The target is an ABM domain-containing protein, or possibly one domain of it: MSVVRIVRFKADPADTEEMLVRRAAMVDVVRAKVPGLVEARLSRLEDGTWMDQWHYRTPEDAAAAVADADRHPEVRAAFALVTDPVGEMAEIVDVR

The starting design is a 94-residue minibinder: SEEEESEEKSKFILERAKEISSFLAEKKEKGLSNKKLENFLRDIFKKMREKGLIEDEYELMKFIEMIKILVKAKGLSEKDFELIAKILYNLFNQ

The two are predicted to dock like this:
């Protein structure tokens, strides 16, 4: 059963370019350690809030990412530009 | 090395979270008591503390989040998860 971790967060608009650079490095590191990370999709909501959707092949892959996340400086660096993160997990029921 | 030790700790934590989620599923299937769940969690928590894990509230919250992910994937209720979180918090504060 594949799952998506949905994180909504805020960031200073002035940091957008740097945040995207740091996010790219973070995604690369996590995917290297957790090959089950299928896709990391970042969207901007109408009110400027960011919504990040990390698609994992299995719940175990998502849990492995949580266990491993903050031991990498790339992950910590990306979150340093983020405020008020709110996360949830969802089952992926249908993909076309 | 420090990197190898950190990686070993991450794998150990993940395996314990998997064991807890599996035990909760078994508890629901076989009608096991809350006391058996508490004893199981106490044993796991002891093993983690012996490895130098779960030494602060941040580490506890991270571990609980891992369990939540695995429990929800098994279709178990929020109440089942809340019981585990409460027991682990009580153990942490002892």
């Amino acid at each position: 059963m594949s799952v998506v971790r949905i994180v909504r967060f805020k960031a200073d608009p002035a940091d957008t370019e740097e945040m995207l650079v740091r996010r790219a490095a973070m995604v690369d590191v996590v995917r290297a350690k957790v090959p089950g990370l299928v896709e990391a999709r970042l969207s901007r909501l109408e009110d400027g809030t960011w919504m990040d959707q990390w698609h994992y092949r299995t719940p175990e892959d998502a849990a492995a990412a949580v266990a491993d996340a903050d031991r990498h400086p790339e992950v910590r660096a990306a979150f340093a530009l983020v405020t008020d993160p709110v996360g949830e997990m969802a089952e992926i029921v249908d993909v076309r | 090395s420090e990197e190898e030790e950190s990686e070993e700790k991450s794998k150990f934590i993940l395996e314990r979270a998997k064991e807890i989620s599996s035990f909760l599923a078994e508890k629901k299937e076989k009608g096991l008591s809350n006391k058996k769940l508490e004893n199981f969690l106490r044993d796991i928590f002891k093993k983690m503390r012996e490895k130098g894990l779960i030494e602060d509230e941040y580490e506890l919250m991270k571990f609980i989040e891992m369990i939540k992910i695995l429990v929800k994937a098994k279709g178990l209720s929020e109440k089942d998860f809340e019981l585990i979180a409460k027991i682990l918090y009580n153990l942490f504060n002892q």

The site centers on a helical stretch of the target, from P59 to R71. Its nonpolar part includes P59, A63, V66 and A67, with M89 on a neighboring strand, and is bordered by the charged R5, E60, D70 and R71. The binder meets it mainly with helices 1 and 3.

Nothing here is measured: the structures are computed, and each change in binding reflects how a prediction model rates that variant's interface. Each round mutates the parent sequence, meaning the best design so far. From here on, residues are the binder's unless marked as the target's.

The first round pairs S6R with L70M. In helix 1, S6 hydrogen-bonds to target R71, and in helix 3, L70 rests on target P59, E60 and A63. The pair is predicted to be very harmful, and the model cannot place the binder reliably. Arginine may repel target R71, or the more flexible methionine may fit less snugly than leucine.

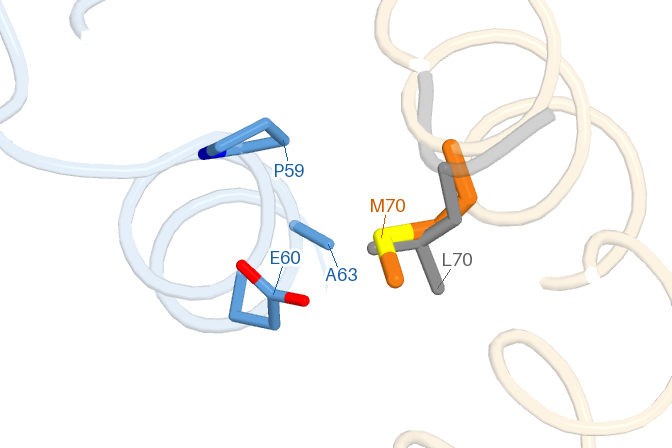
L70M beside target P59, E60 and A63, with the old side chain in gray, the new one in orange and the target in blue. Only one of the repeated predictions is pictured each time, with dashes for its possible hydrogen bonds; the text follows the consensus of the predictions, so the two can differ.

Round 2 tries I13A in helix 1 and L32K in a loop, neither of which keeps any contact with the target. This variant comes out ahead in the prediction and becomes the parent sequence. The new residues also stay off the target, though E65 now leans on target V66. The contacts do not really explain the gain.

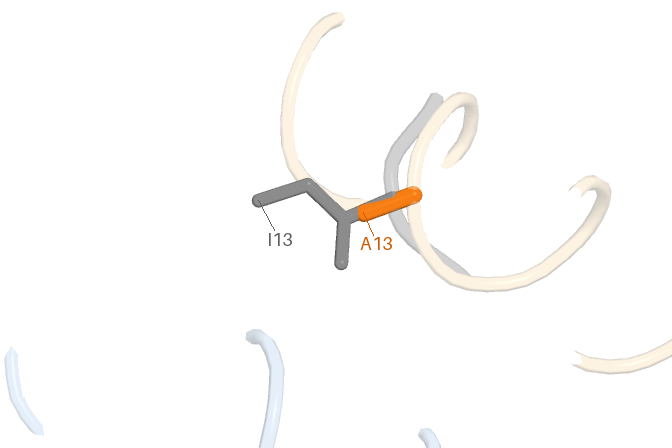
I13A, with no target residue near enough to draw.

Next come E3W and S6E in helix 1. E3 grazes target K33 and R71, while S6 both hydrogen-bonds to and lies against that arginine. The mutations are predicted to be harmful. W3 only brushes target R71, and E6 touches it with neither a hydrogen bond nor a salt bridge. Losing serine's bond may matter, as may removing an acid near basic residues.

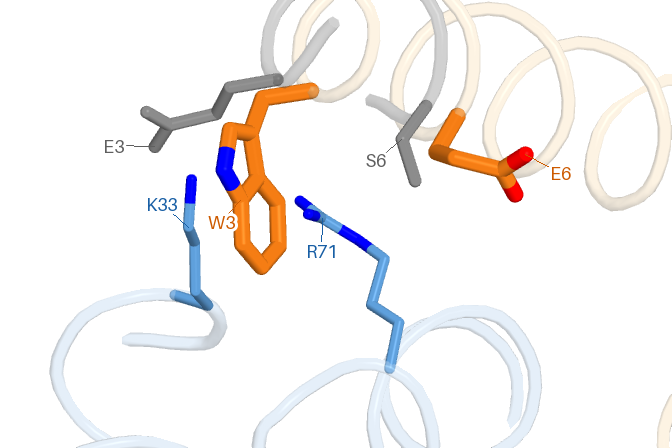
S6E and E3W near target K33 and R71.

Round 4 changes two leucines with L14I and L70S. L14, in helix 1, covers target A63 and A64, and L70 covers target P59, E60 and A63. The variant falls far behind in the prediction, with no dependable bound arrangement. Alanines leave a low, nonpolar surface that leucine can reach across, and small, polar serine or differently branched isoleucine probably covers it less well.

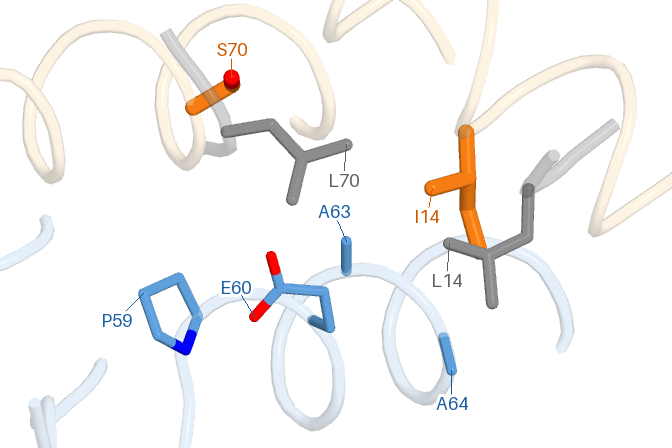
L14I and L70S with target P59, E60, A63 and A64.

In round 5, S6T replaces the serine bonded to target R71, and E65K replaces a helix 3 glutamate that forms a salt bridge with target R5 and touches target V66. The prediction puts this pair behind. T6 keeps contact but loses the hydrogen bond, and K65, still against the valine, brings positive charge close to target R5. Turning attraction into repulsion is a likely cost.

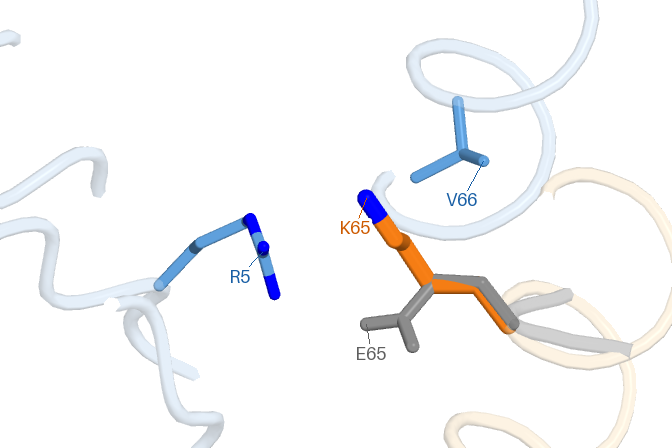
E65K with target R5 and V66.

Round 6 combines G52K, A73G and Y89E. Only A73, in the loop after helix 3, has a steady contact, with target P59. The trio is predicted to be helpful and is carried forward. K52 and E89 stay clear of the target, and G73 just grazes target M1. I69 gains target V66, while E65 loses it and S10 stops packing against target A67. Glycine may let the loop settle differently, but no single mutation can be credited.

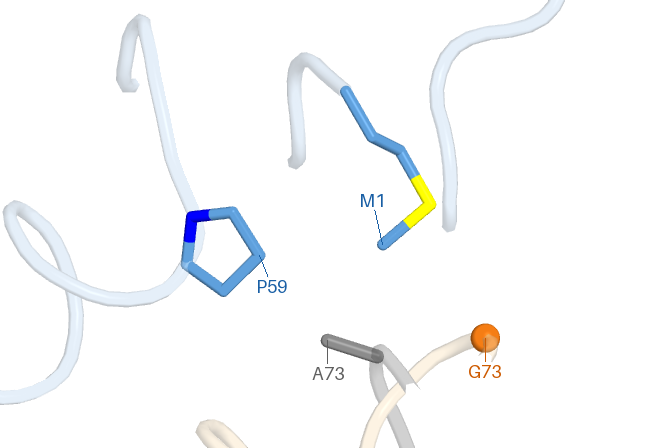
A73G near target M1 and P59.

L14H and I69E follow. L14 lies on target A63 and A64, and I69, in helix 3, nestles among target P59, A62, A63, V66 and M89. The result is predicted to be severely harmful, and the binder's position becomes uncertain. Burying a charge in nonpolar surroundings costs it its water, so E69 is a natural suspect, though polar histidine may also suit the alanines poorly.

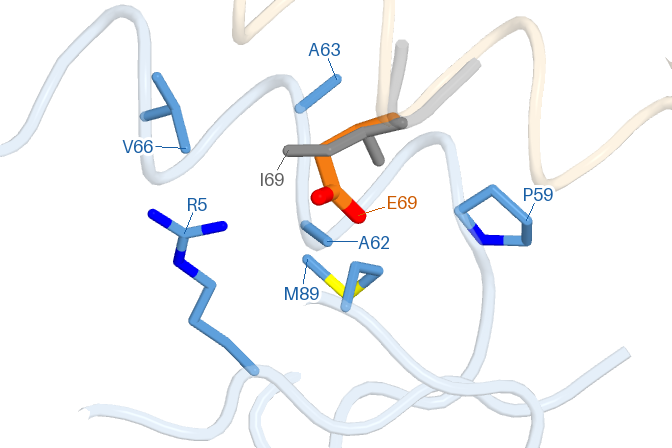
I69E, laid onto the earlier design's pose, with target R5, P59, A62, A63, V66 and M89.

Round 8 makes S6D and G73Q. In the current parent sequence, S6 only skims target R71, and G73 skims target M1. The variant lands far behind in the prediction. Yet D6 forms a salt bridge with target R71, Q73 reaches target P59, E3 pairs with target K33, and S10 regains target A67. Meanwhile E7 loses target R71 and I69 loses target V66. These shifts hardly explain so large a drop, and they show that new salt bridges need not improve a design.

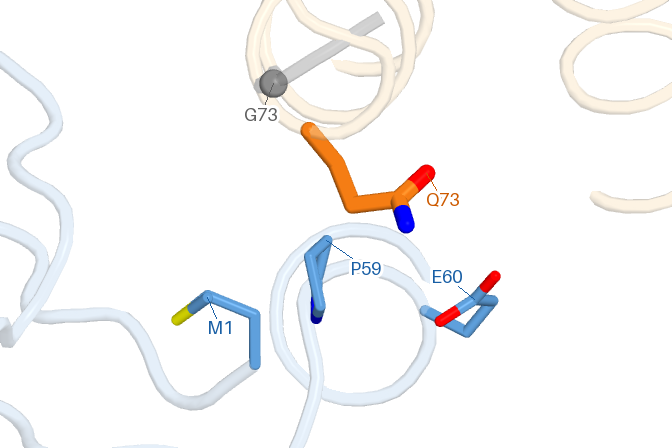
G73Q with target M1, P59 and E60.

E3F and K62R make up round 9. E3 is at the fringe of target R71, while K62, in helix 3, lies along target V66 and forms a salt bridge with target D70. Together they are predicted to be harmful. F3 has no lasting contact, R62 keeps both of lysine's interactions, and S10 packs against target A67. The cause is unclear, though lost negative charge or arginine's broader tip could contribute.

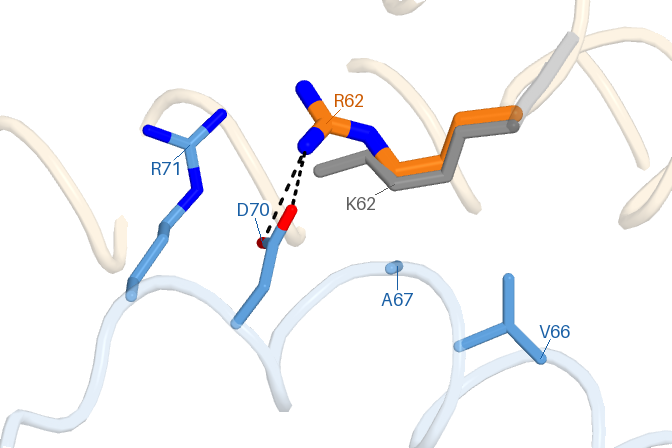
K62R with target V66, A67, D70 and R71.

Round 10 removes two negative charges with E3Q and E65M. E3 grazes target R71, and E65 pairs with target R5. This design comes out behind in the prediction. Q3 still grazes the arginine, while M65 trades the salt bridge for contact with target V66, which I69 loses. As with E65K, giving target R5 no acidic partner seems costly.

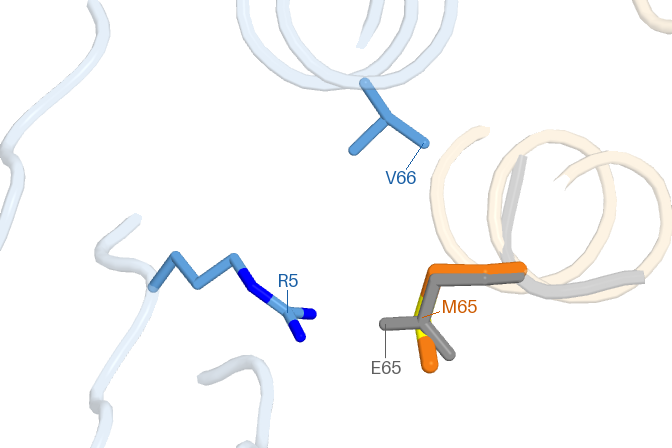
E65M with target R5 and V66.

Round 11 brings L14M, K18R and K62R. L14 covers target A63 and A64, K18 in helix 1 barely reaches target E60, and K62 meets target V66 and D70. The set is predicted to be harmful. M14 extends to target E60 and R18 forms a salt bridge with it, but R62, while keeping its partners, sits close to the like-charged target R71. S10 also swaps its hydrogen bond to the backbone of target A67 for one to target D68. The longer side chains may be nudging helix 1 out of place.

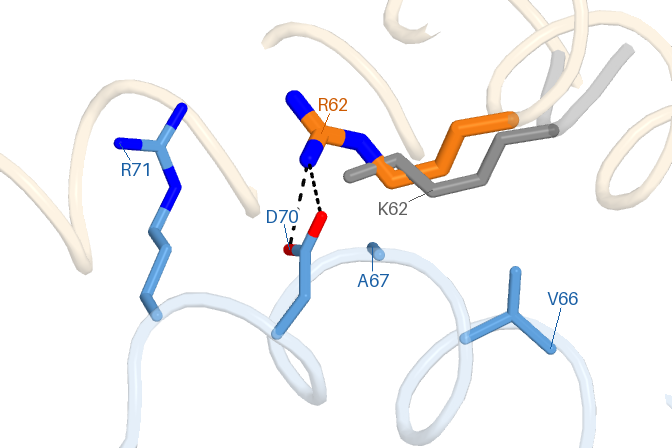
K62R with target V66, A67, D70 and R71.

E7Y and L14R are next, both in helix 1. E7 rests against target R71, and L14 against target A63 and A64. The prediction leaves this variant far behind, without a trustworthy placement. Arginine's charge is probably ill suited to the alanine surface, and every round that replaces L14 has lost ground, though always alongside other mutations.

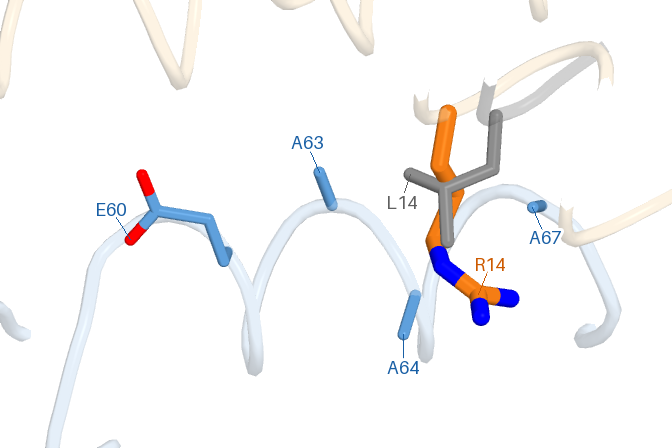
L14R with target E60, A63, A64 and A67.

Round 13 joins S10K to K62R. S10, in helix 1, hydrogen-bonds to the backbone of target A67, and K62 contacts target V66 and D70. The combination is predicted to be strongly harmful. K10 touches target A67 and forms a salt bridge with target D68, but the backbone bond is gone, and E7 leaves target R71 to sit near that aspartate's like charge. R62 keeps lysine's partners and adds target A67. Since the other K62R variants lose less, position 10 may need a small residue.

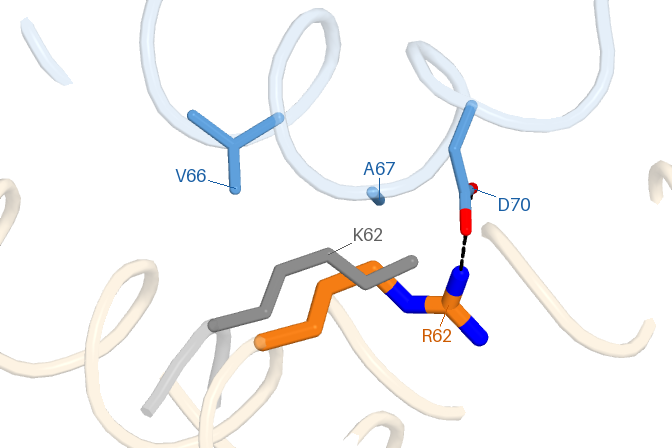
K62R with target V66, A67 and D70.

Round 14 tests K68R and K72I. K68, in helix 3, has no steady contact, while K72, in the following loop, touches target M1 and hydrogen-bonds to the backbone of target M89. The pair is predicted to be helpful and gives the new parent sequence. R68 stays off the target, whereas I72 settles against target V3, P59, M89, A90 and E91. Isoleucine likely extends the nonpolar interface onto the strands, though an indirect contribution from K68R remains possible.

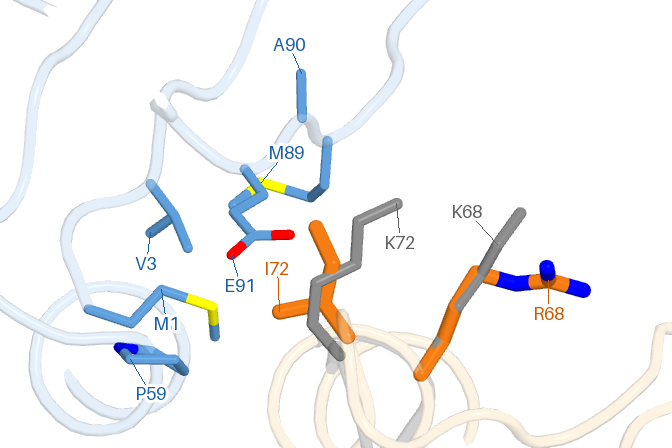
K72I and K68R with target M1, V3, P59, M89, A90 and E91.

K62V, E65D and G73V arrive together in round 15. K62 touches target V66, pairs with target D70 and now hydrogen-bonds to the backbone of target A67. E65 pairs with target R5, and G73 grazes target E91. The variant ends up far behind in the prediction. V62 retains only target V66, D65 keeps the salt bridge, and V73 meets target M1, while I72 loses target V3 and P59 and K18 loses target E60. Both the missing polar bonds at 62 and a loop disturbed by valine are plausible causes.

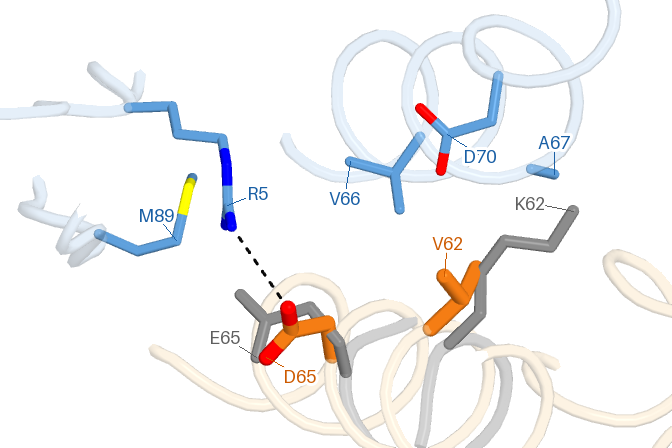
K62V and E65D with target R5, V66, A67, D70 and M89.

Round 16 makes M61A and I72Q. M61, in helix 3, has no regular target partner, while I72 spans target V3, P59 and M89 to E91. These mutations are predicted to be harmful. A61 remains out of contact, and Q72 holds only target M89. That supports the inference that position 72 benefits from a nonpolar side chain, although M61A could affect the binder's own packing.

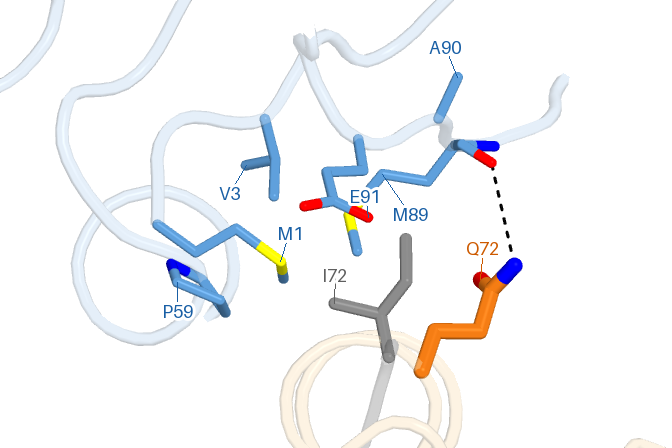
I72Q with target M1, V3, P59, M89, A90 and E91.

Round 17 combines K62F, E65Q and L83E. K62 and E65 supply the salt bridges to target D70 and R5, and L83, in helix 4, is off the interface. The variant comes out far behind in the prediction, and the model finds no convincing way to dock it. Losing both bridges may be enough, and glutamate at 83 could also unsettle the fold.

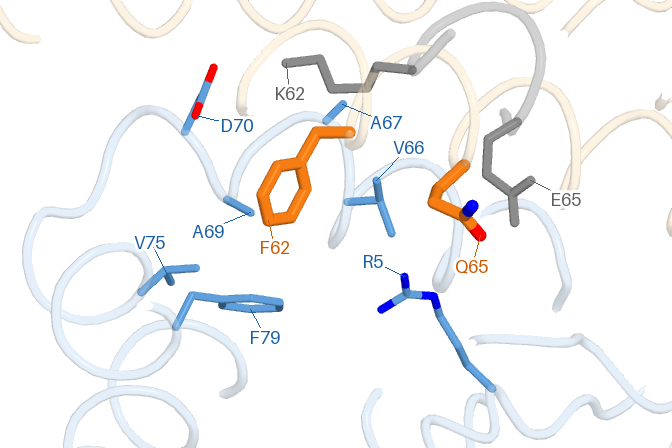
K62F and E65Q with target R5, V66, A67, A69, D70, V75 and F79.

The best design is therefore the one from round 14, carrying I13A, L32K, G52K, K68R, K72I, A73G and Y89E. Its interface is modelled with confidence, and it is far ahead of the start in the prediction: SEEEESEEKSKFALERAKEISSFLAEKKEKGKSNKKLENFLRDIFKKMREKKLIEDEYELMKFIEMIRILVIGKGLSEKDFELIAKILENLFNQ

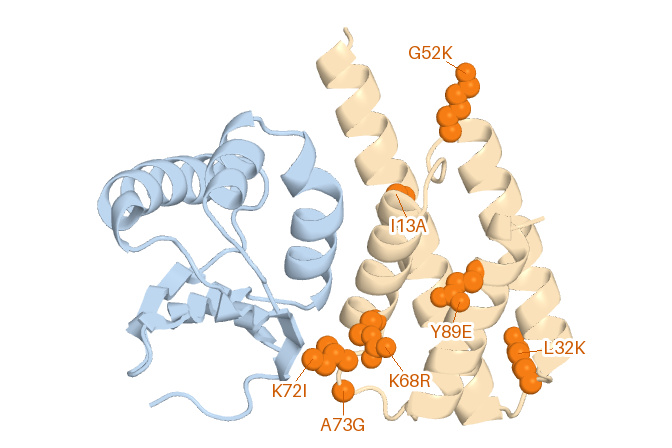
The final complex, with the target in pale blue, the binder in pale orange and side chains that differ from the start as orange spheres.

Because the mutations come in groups, lessons about single positions are inferences. The predictions favor a nonpolar center, with L14, M66, I69 and L70 covering the target's surface from P59 to A67, and I72 extending it toward target V3 and M89. At the rim they favor lysine at 62 for target D70, glutamate at 65 for target R5, and small serines at 6 and 10 to hydrogen-bond with target R71 and the backbone of target A67. Y58 on target D70 and K18 on target E60 complete the interface, though Y58, like M66, is never varied.

The predictions argue against polar or charged residues in the center, bulkier residues at 6, 10 or 73, replacing E3, and giving up the salt bridges at 62 and 65. Even conservative swaps such as K62R turn up only in variants that lose ground, and an added salt bridge is no assurance of better predicted binding.